The target was a bacterial Fe/B12 periplasmic-binding domain-containing protein.

Target sequence: MLLKTSTELVGPPAQPPKPLRKPDKLNGRIESIVERARDADHHPSVLHVEWADPVMCAGHWVPEMTEMAGGTNSFGDKDTGTLKLDWDEVVASQPEIIIMMQCGFDVKRCLEDMPLMTSKEGWASLPAVQNNRVYVVDAGAYTSRSGPRLVTGLEIMAEMIHPELFSGLIPESGALRLFGDLTKAS

Starting minibinder sequence: LLEKILNSETPEEMKKYLKELAEKSDDEKTAYFLQQKAAMAEELDEDDEDDEDNMYYYKDMVKAFL

Every structure and binding outcome described here came from computation, not from experiment.

The first design carried Y58->S, which was predicted to reduce binding sharply. In the starting binder, which served as the reference, Y58 on helix 4 rested against target C103. With serine there, the binder could not be placed reliably on the target. The aromatic ring probably supplied packing that a small polar side chain could not replace, and Y58 was kept.

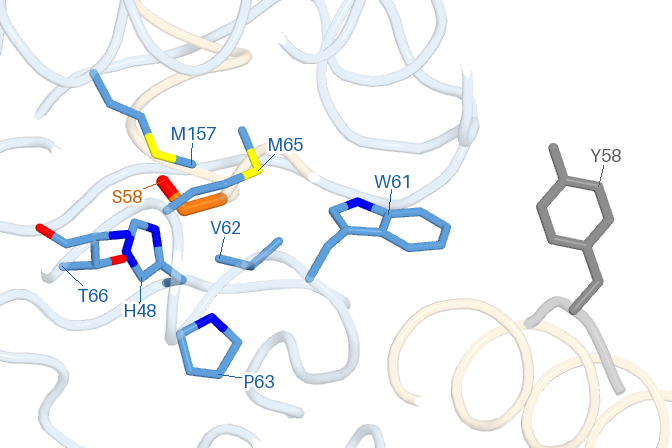
Y58->S overlaid on the reference pose, with the old side chain in gray, the new one in orange and target residues, including H48, W61 and M65, in blue. Here and below, any dashes link polar atoms that lie close in one sampled model; a bond that most other predictions lack is treated as absent in the text.

For the E28->P variant, the predicted strength of binding grew. Neither residue at this helix 3 position made lasting contact with the target. Elsewhere, binder E49 came against target R21, and binder D53 gained salt bridges to target K18 and R21. The benefit therefore appeared indirect, perhaps because proline restricted the backbone and adjusted how the binder sat. This design became the reference.

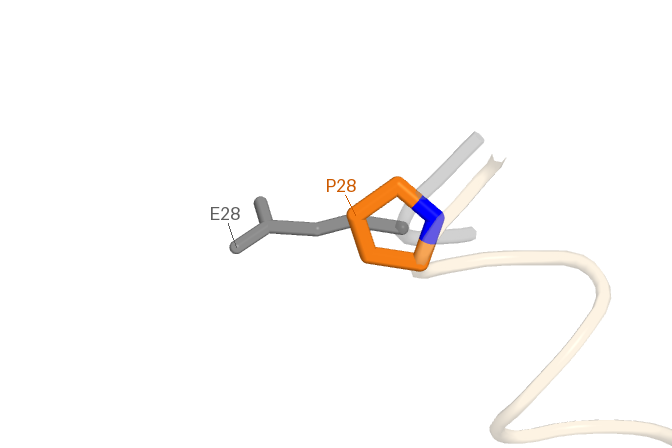
E28->P, with no target residue near enough to be drawn.

For modelled binding to the target, K29->F was very harmful. K29 on helix 3 had lain against target D53 and formed a salt bridge with it, whereas the uncharged phenylalanine found no stable partner. Binder Y56 also lost its hydrogen bonds to the backbone of target Q15 and P16. A nonpolar ring seemed a poor match for this acidic site, and the mutation was dropped.

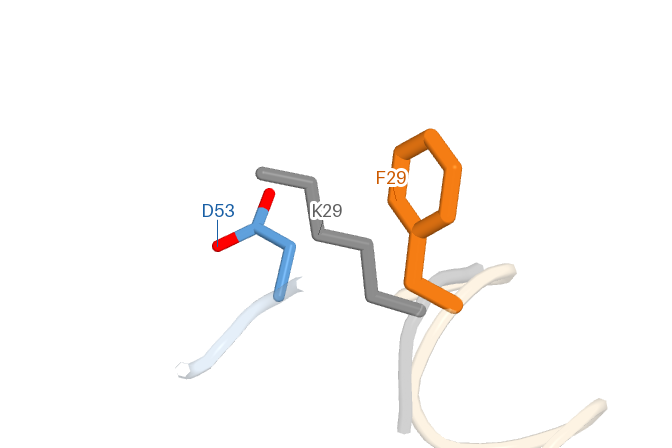
K29->F beside target D53.

Together, E49->N and Y56->R in helix 4 disfavored binding in the prediction. E49 had formed a salt bridge with target R21. Y56 had lain against target Q15, P16, K18 and H60, hydrogen bonding to the backbone of Q15 and P16. Neither replacement held a consistent contact. Arginine may have been ill suited to a site beside the positive K18, but the two mutations could not be judged separately, and neither was kept.

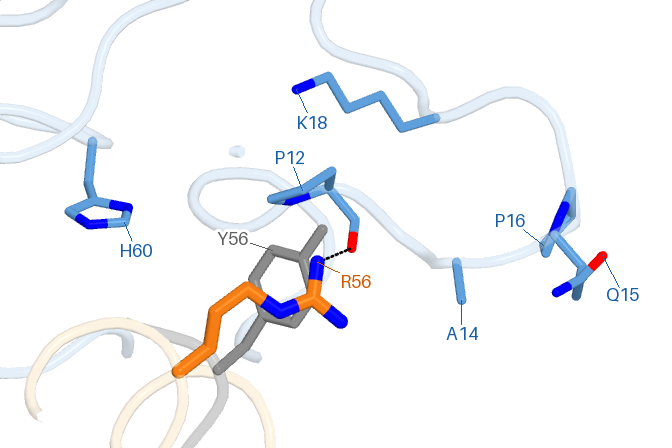
Y56->R among target residues including Q15, P16, K18 and H60.

The D45->N design was predicted to bind about as tightly as the reference. This binder loop residue only grazed target R145, as either aspartate or asparagine, which suggested that its charge contributed little. The reference was unchanged.

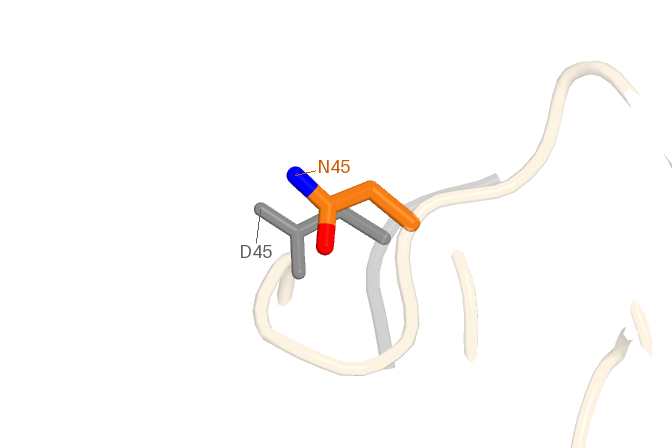
D45->N, with no target residue within drawing distance.

The next design introduced N54->W, and the prediction was reduced binding. N54 on helix 4 had fitted against target R145 and S146, hydrogen bonding to the S146 backbone. Tryptophan instead contacted S144 and R145 and bonded to the S144 backbone. Binder Y32 and Q36 gained hydrogen bonds, but the binder E43 backbone lost its bond to target R145. The bulky ring probably forced a less favorable fit along this target loop, so asparagine stayed.

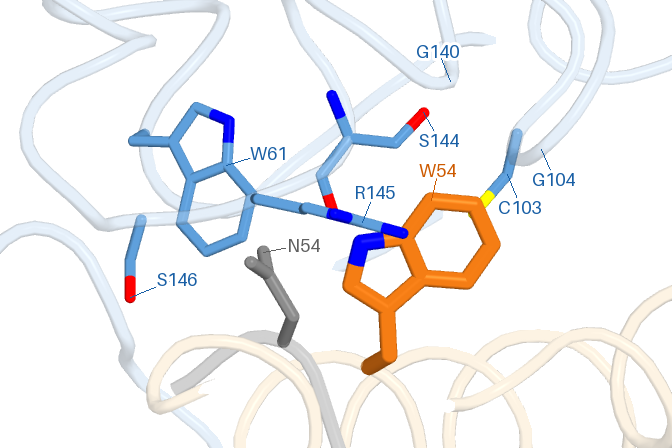
N54->W with target residues including W61, C103, S144, R145 and S146.

With Y56->K, the computed strength of binding shrank. Lysine merely brushed target H60, giving up the tyrosine's packing and backbone hydrogen bonds around target Q15 and P16. Binder E49 and D50 also lost their salt bridges to target R21. Since arginine had likewise failed to hold these contacts, the site appeared to prefer a hydroxyl-bearing ring to a flexible positive side chain. Y56 was retained.

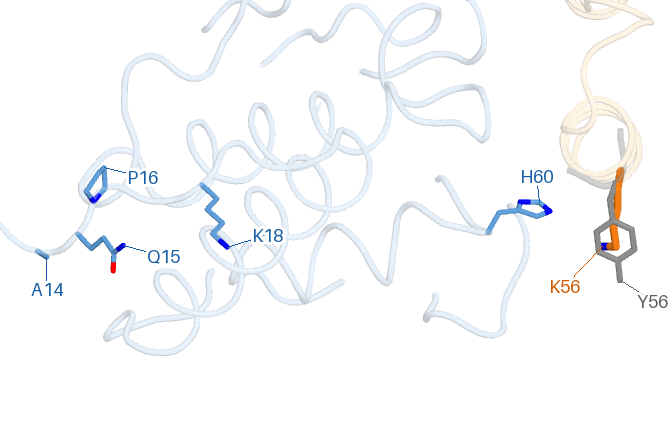
Y56->K near target A14, Q15, P16, K18 and H60.

For predicted binding, K29->Y was harmful. Tyrosine remained against target D53 and hydrogen bonded to its backbone and to target W51, but the salt bridge was gone. The hydroxyl may explain why the penalty was milder than with phenylalanine. Both aromatic residues fell short of lysine, pointing to the value of a positive charge here, and the reference stood.

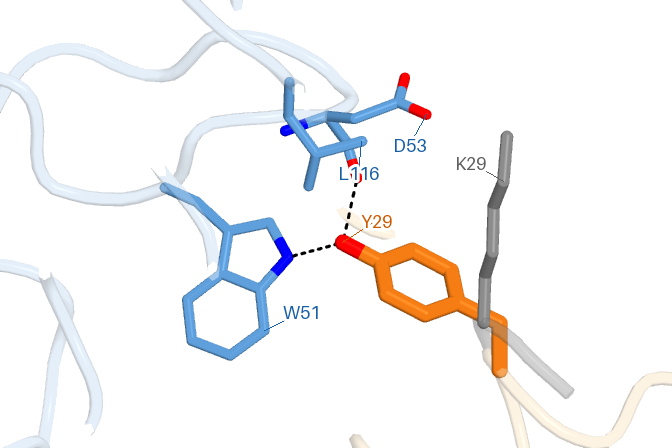
K29->Y with target W51, D53 and L116.

The helix 4 pair E49->W and D60->S had a neutral influence on modelled binding. Tryptophan gave up the salt bridge to target R21. D60 had hydrogen bonded to target H60 and the T82 backbone, while serine only skimmed H60. New hydrogen bonds from binder Y32 to target D113 and from binder Q36 to target R109 may have offset these losses. The pair was not carried forward.

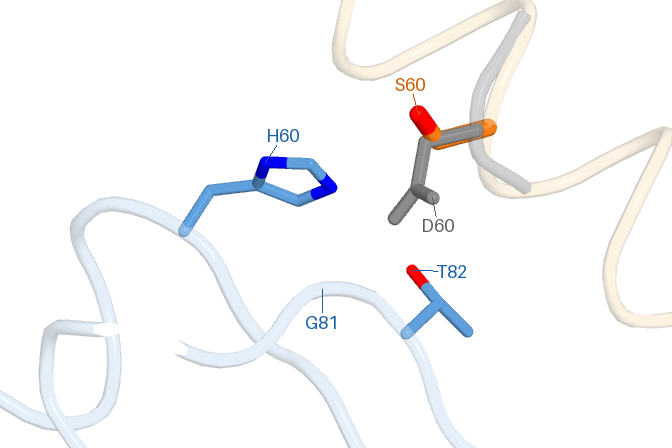
D60->S beside target H60, G81 and T82.

With E49->D, the binder was expected to bind more loosely than the reference. Aspartate preserved the charge but scarcely reached target R21. Binder D51 also lost its salt bridge to target R145, and binder D50 its contact with target G147. The preceding design had lost the same R21 bridge at no net cost, so these wider changes may have mattered as much as the shorter reach. E49 was kept.

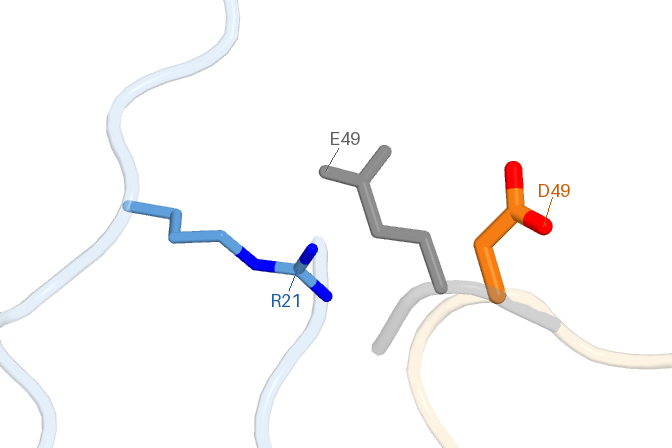
E49->D and target R21.

Q36->H was examined next and was predicted to enhance binding. Glutamine at this helix 3 position had sat against target W51 and F105. Histidine kept those contacts, extended to target G104 and hydrogen bonded to the backbone of target C103. A flat, polar ring plausibly suited a site combining aromatic side chains with accessible backbone. Although binder Y32 parted from target F105, and binder Y58 from C103, this design became the reference, with P28 retained.

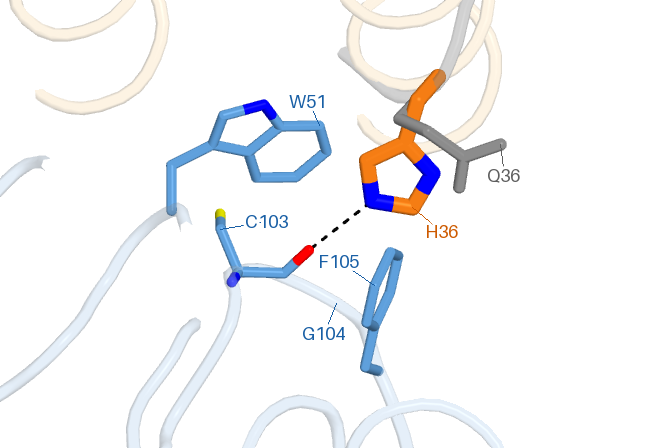
Q36->H among target W51, C103, G104 and F105.

For the variant combining D51->E and K63->A, both on helix 4, predicted binding weakened. D51 had formed a salt bridge with target R145 that the longer glutamate did not maintain. Binder E43 gained a salt bridge to R145 but lost its backbone hydrogen bond there. Position 63 had no persistent target contact in either form. The disturbance around R145 was a plausible cause, though a role for K63->A could not be excluded. Both mutations were discarded.

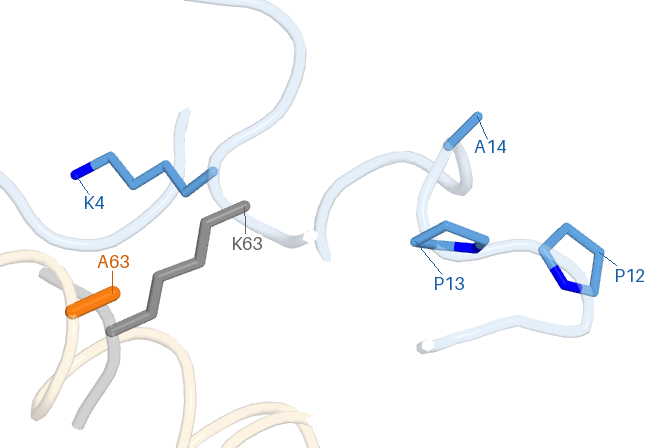
K63->A with target K4, P12, P13 and A14.

L66->Q was detrimental to computed binding. Leucine at the binder's C-terminus had made only glancing contact with target K84. The variant formed a backbone hydrogen bond to K84, but neighboring binder F65 lost contact with target W51. That aromatic packing may have been worth more than the new bond, and L66 stayed.

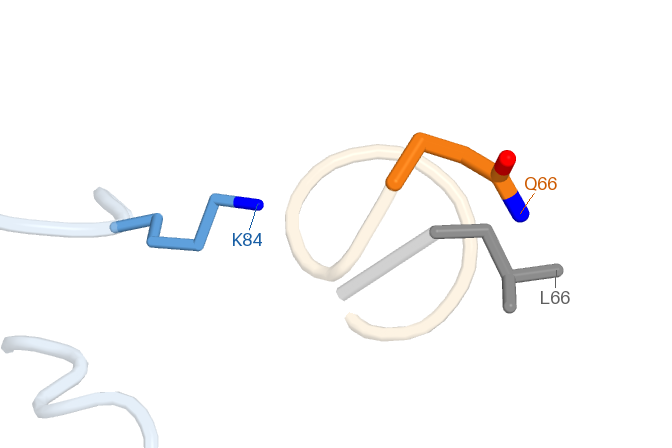
L66->Q next to target K84.

In combination, L1->M at the N-terminus and K37->Q in helix 3 favored predicted binding. Position 1 had no regular target partner before or after. K37 had leaned on target C103, which glutamine touched only lightly. Binder Y58 regained its contact with C103 as binder Y57 lost its own, and binder H36 drew away from target G104. These shifts did not clearly explain the gain, and neither mutation could be credited alone. Both entered the new reference.

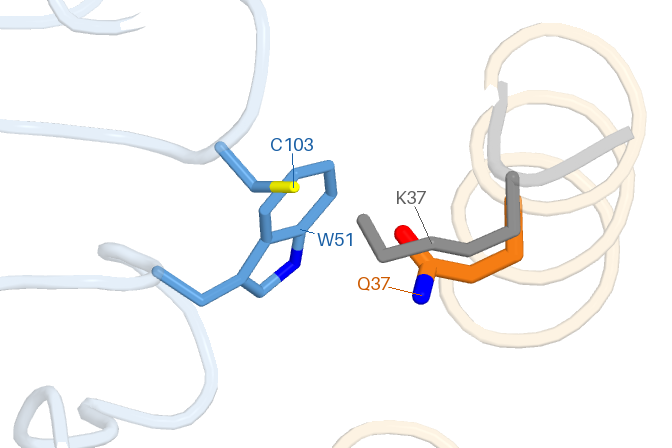
K37->Q near target W51 and C103.

The M61->Y design was predicted to bind far more loosely than the reference. M61 on helix 4 had nestled among target E50, M56, T82 and C103. Tyrosine kept those neighbors and added a hydrogen bond to the E50 backbone, yet binder E49, Y56 and Y58 lost packing against target R21, P16 and C103, respectively. The rigid ring probably fitted this pocket poorly and displaced the helix. It was not adopted.

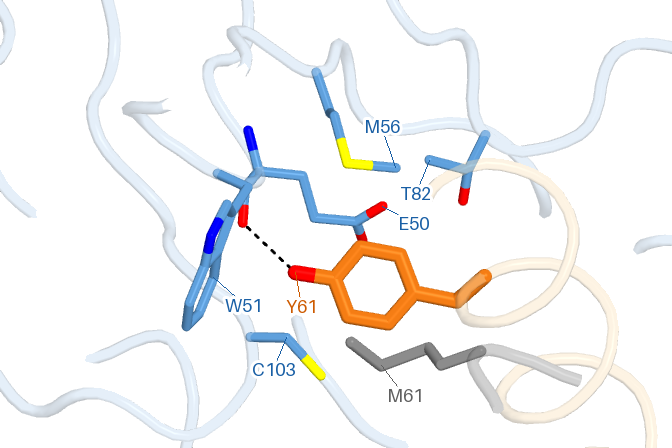
M61->Y among target E50, W51, M56, T82 and C103.

Another design placed M61->N at the same position, and the prediction was greatly reduced binding. No dependable bound arrangement emerged, so new contacts could not be assigned. Asparagine was presumably too short and polar to replace methionine against target M56 and C103. Taken with the tyrosine result, this suggested a pocket suited to a flexible, medium-sized hydrophobic side chain. M61 remained.

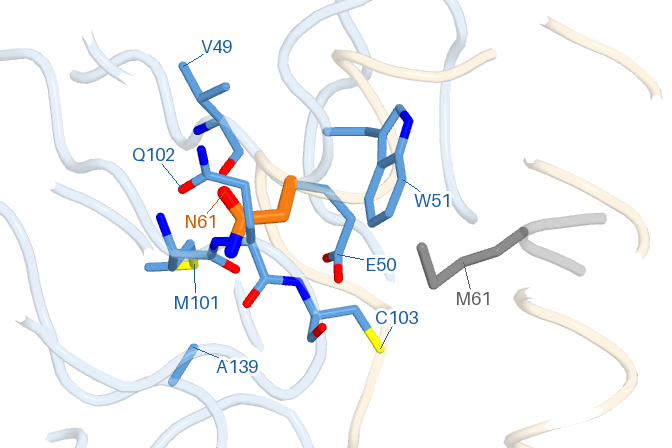
M61->N overlaid on the reference pose, with target residues including E50, W51, M101 and C103.

When E9->L was paired with D60->S, the expected strength of binding fell. Binder loop position 9 did not steadily engage the target with either residue. Serine kept the hydrogen bond to the target T82 backbone but lost aspartate's hold on target H60, and binder E49 and D50 lost their salt bridges to target R21. Because D60->S had also appeared in a neutral pair and was never tested alone, its share of the decline was uncertain. Neither mutation was kept.

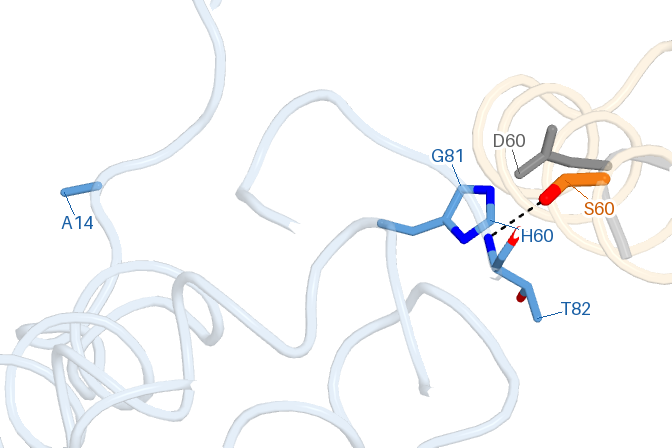
D60->S with target A14, H60, G81 and T82.

The best design overall carried L1->M, E28->P, Q36->H and K37->Q. It was predicted to bind far better than the starting binder, and its interface was modelled with confidence.

Final sequence: MLEKILNSETPEEMKKYLKELAEKSDDPKTAYFLQHQAAMAEELDEDDEDDEDNMYYYKDMVKAFL

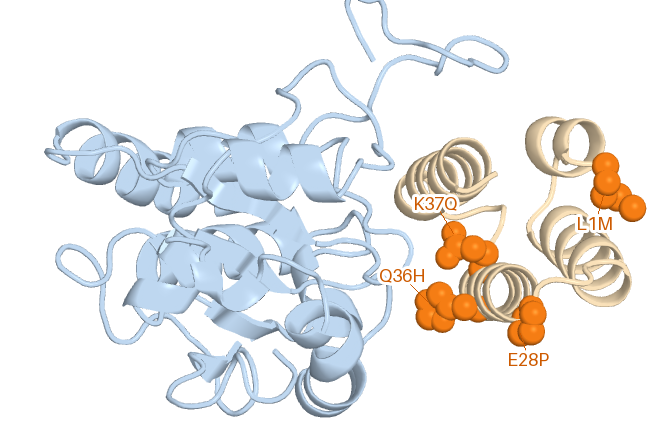
The whole final complex, with the target in pale blue, the binder in pale orange and the side chains that differ from the start as orange spheres.

Overall, the predictions favored a binder that met this target with helices 3 and 4. On helix 3, they favored a positive lysine at 29 opposite target D53, and histidine at 36, lying against target W51 and F105 while bonding to the C103 backbone. Binder Y32, F33 and M40 added packing nearby but were not varied. Proline at 28 helped without a direct contact, and M1 and Q37 were supported only as a pair.

On helix 4, the predictions favored flexible, hydrophobic methionine at 61, tyrosine at 58 against target C103, tyrosine at 56 along target Q15 and P16, and compact, polar asparagine at 54 beside target S146. The acidic binder residues E49, D50, D51 and D53 complemented the basic target residues K18, R21 and R145. Binder D60 bonded to target H60, and binder F65 covered target W51, P54 and M56.

The changes to avoid, by these predictions, were an aromatic ring at 29, tryptophan at 54, a positive charge at 56, a small polar residue at 58, a bulky ring or short amide at 61, and glutamine at 66. Designs that exchanged one acid for another at 49 or 51 also fared worse, the latter alongside a second mutation, suggesting that side-chain length mattered as well as charge. An added hydrogen bond was no guarantee of better predicted binding when it cost a salt bridge or the surrounding fit.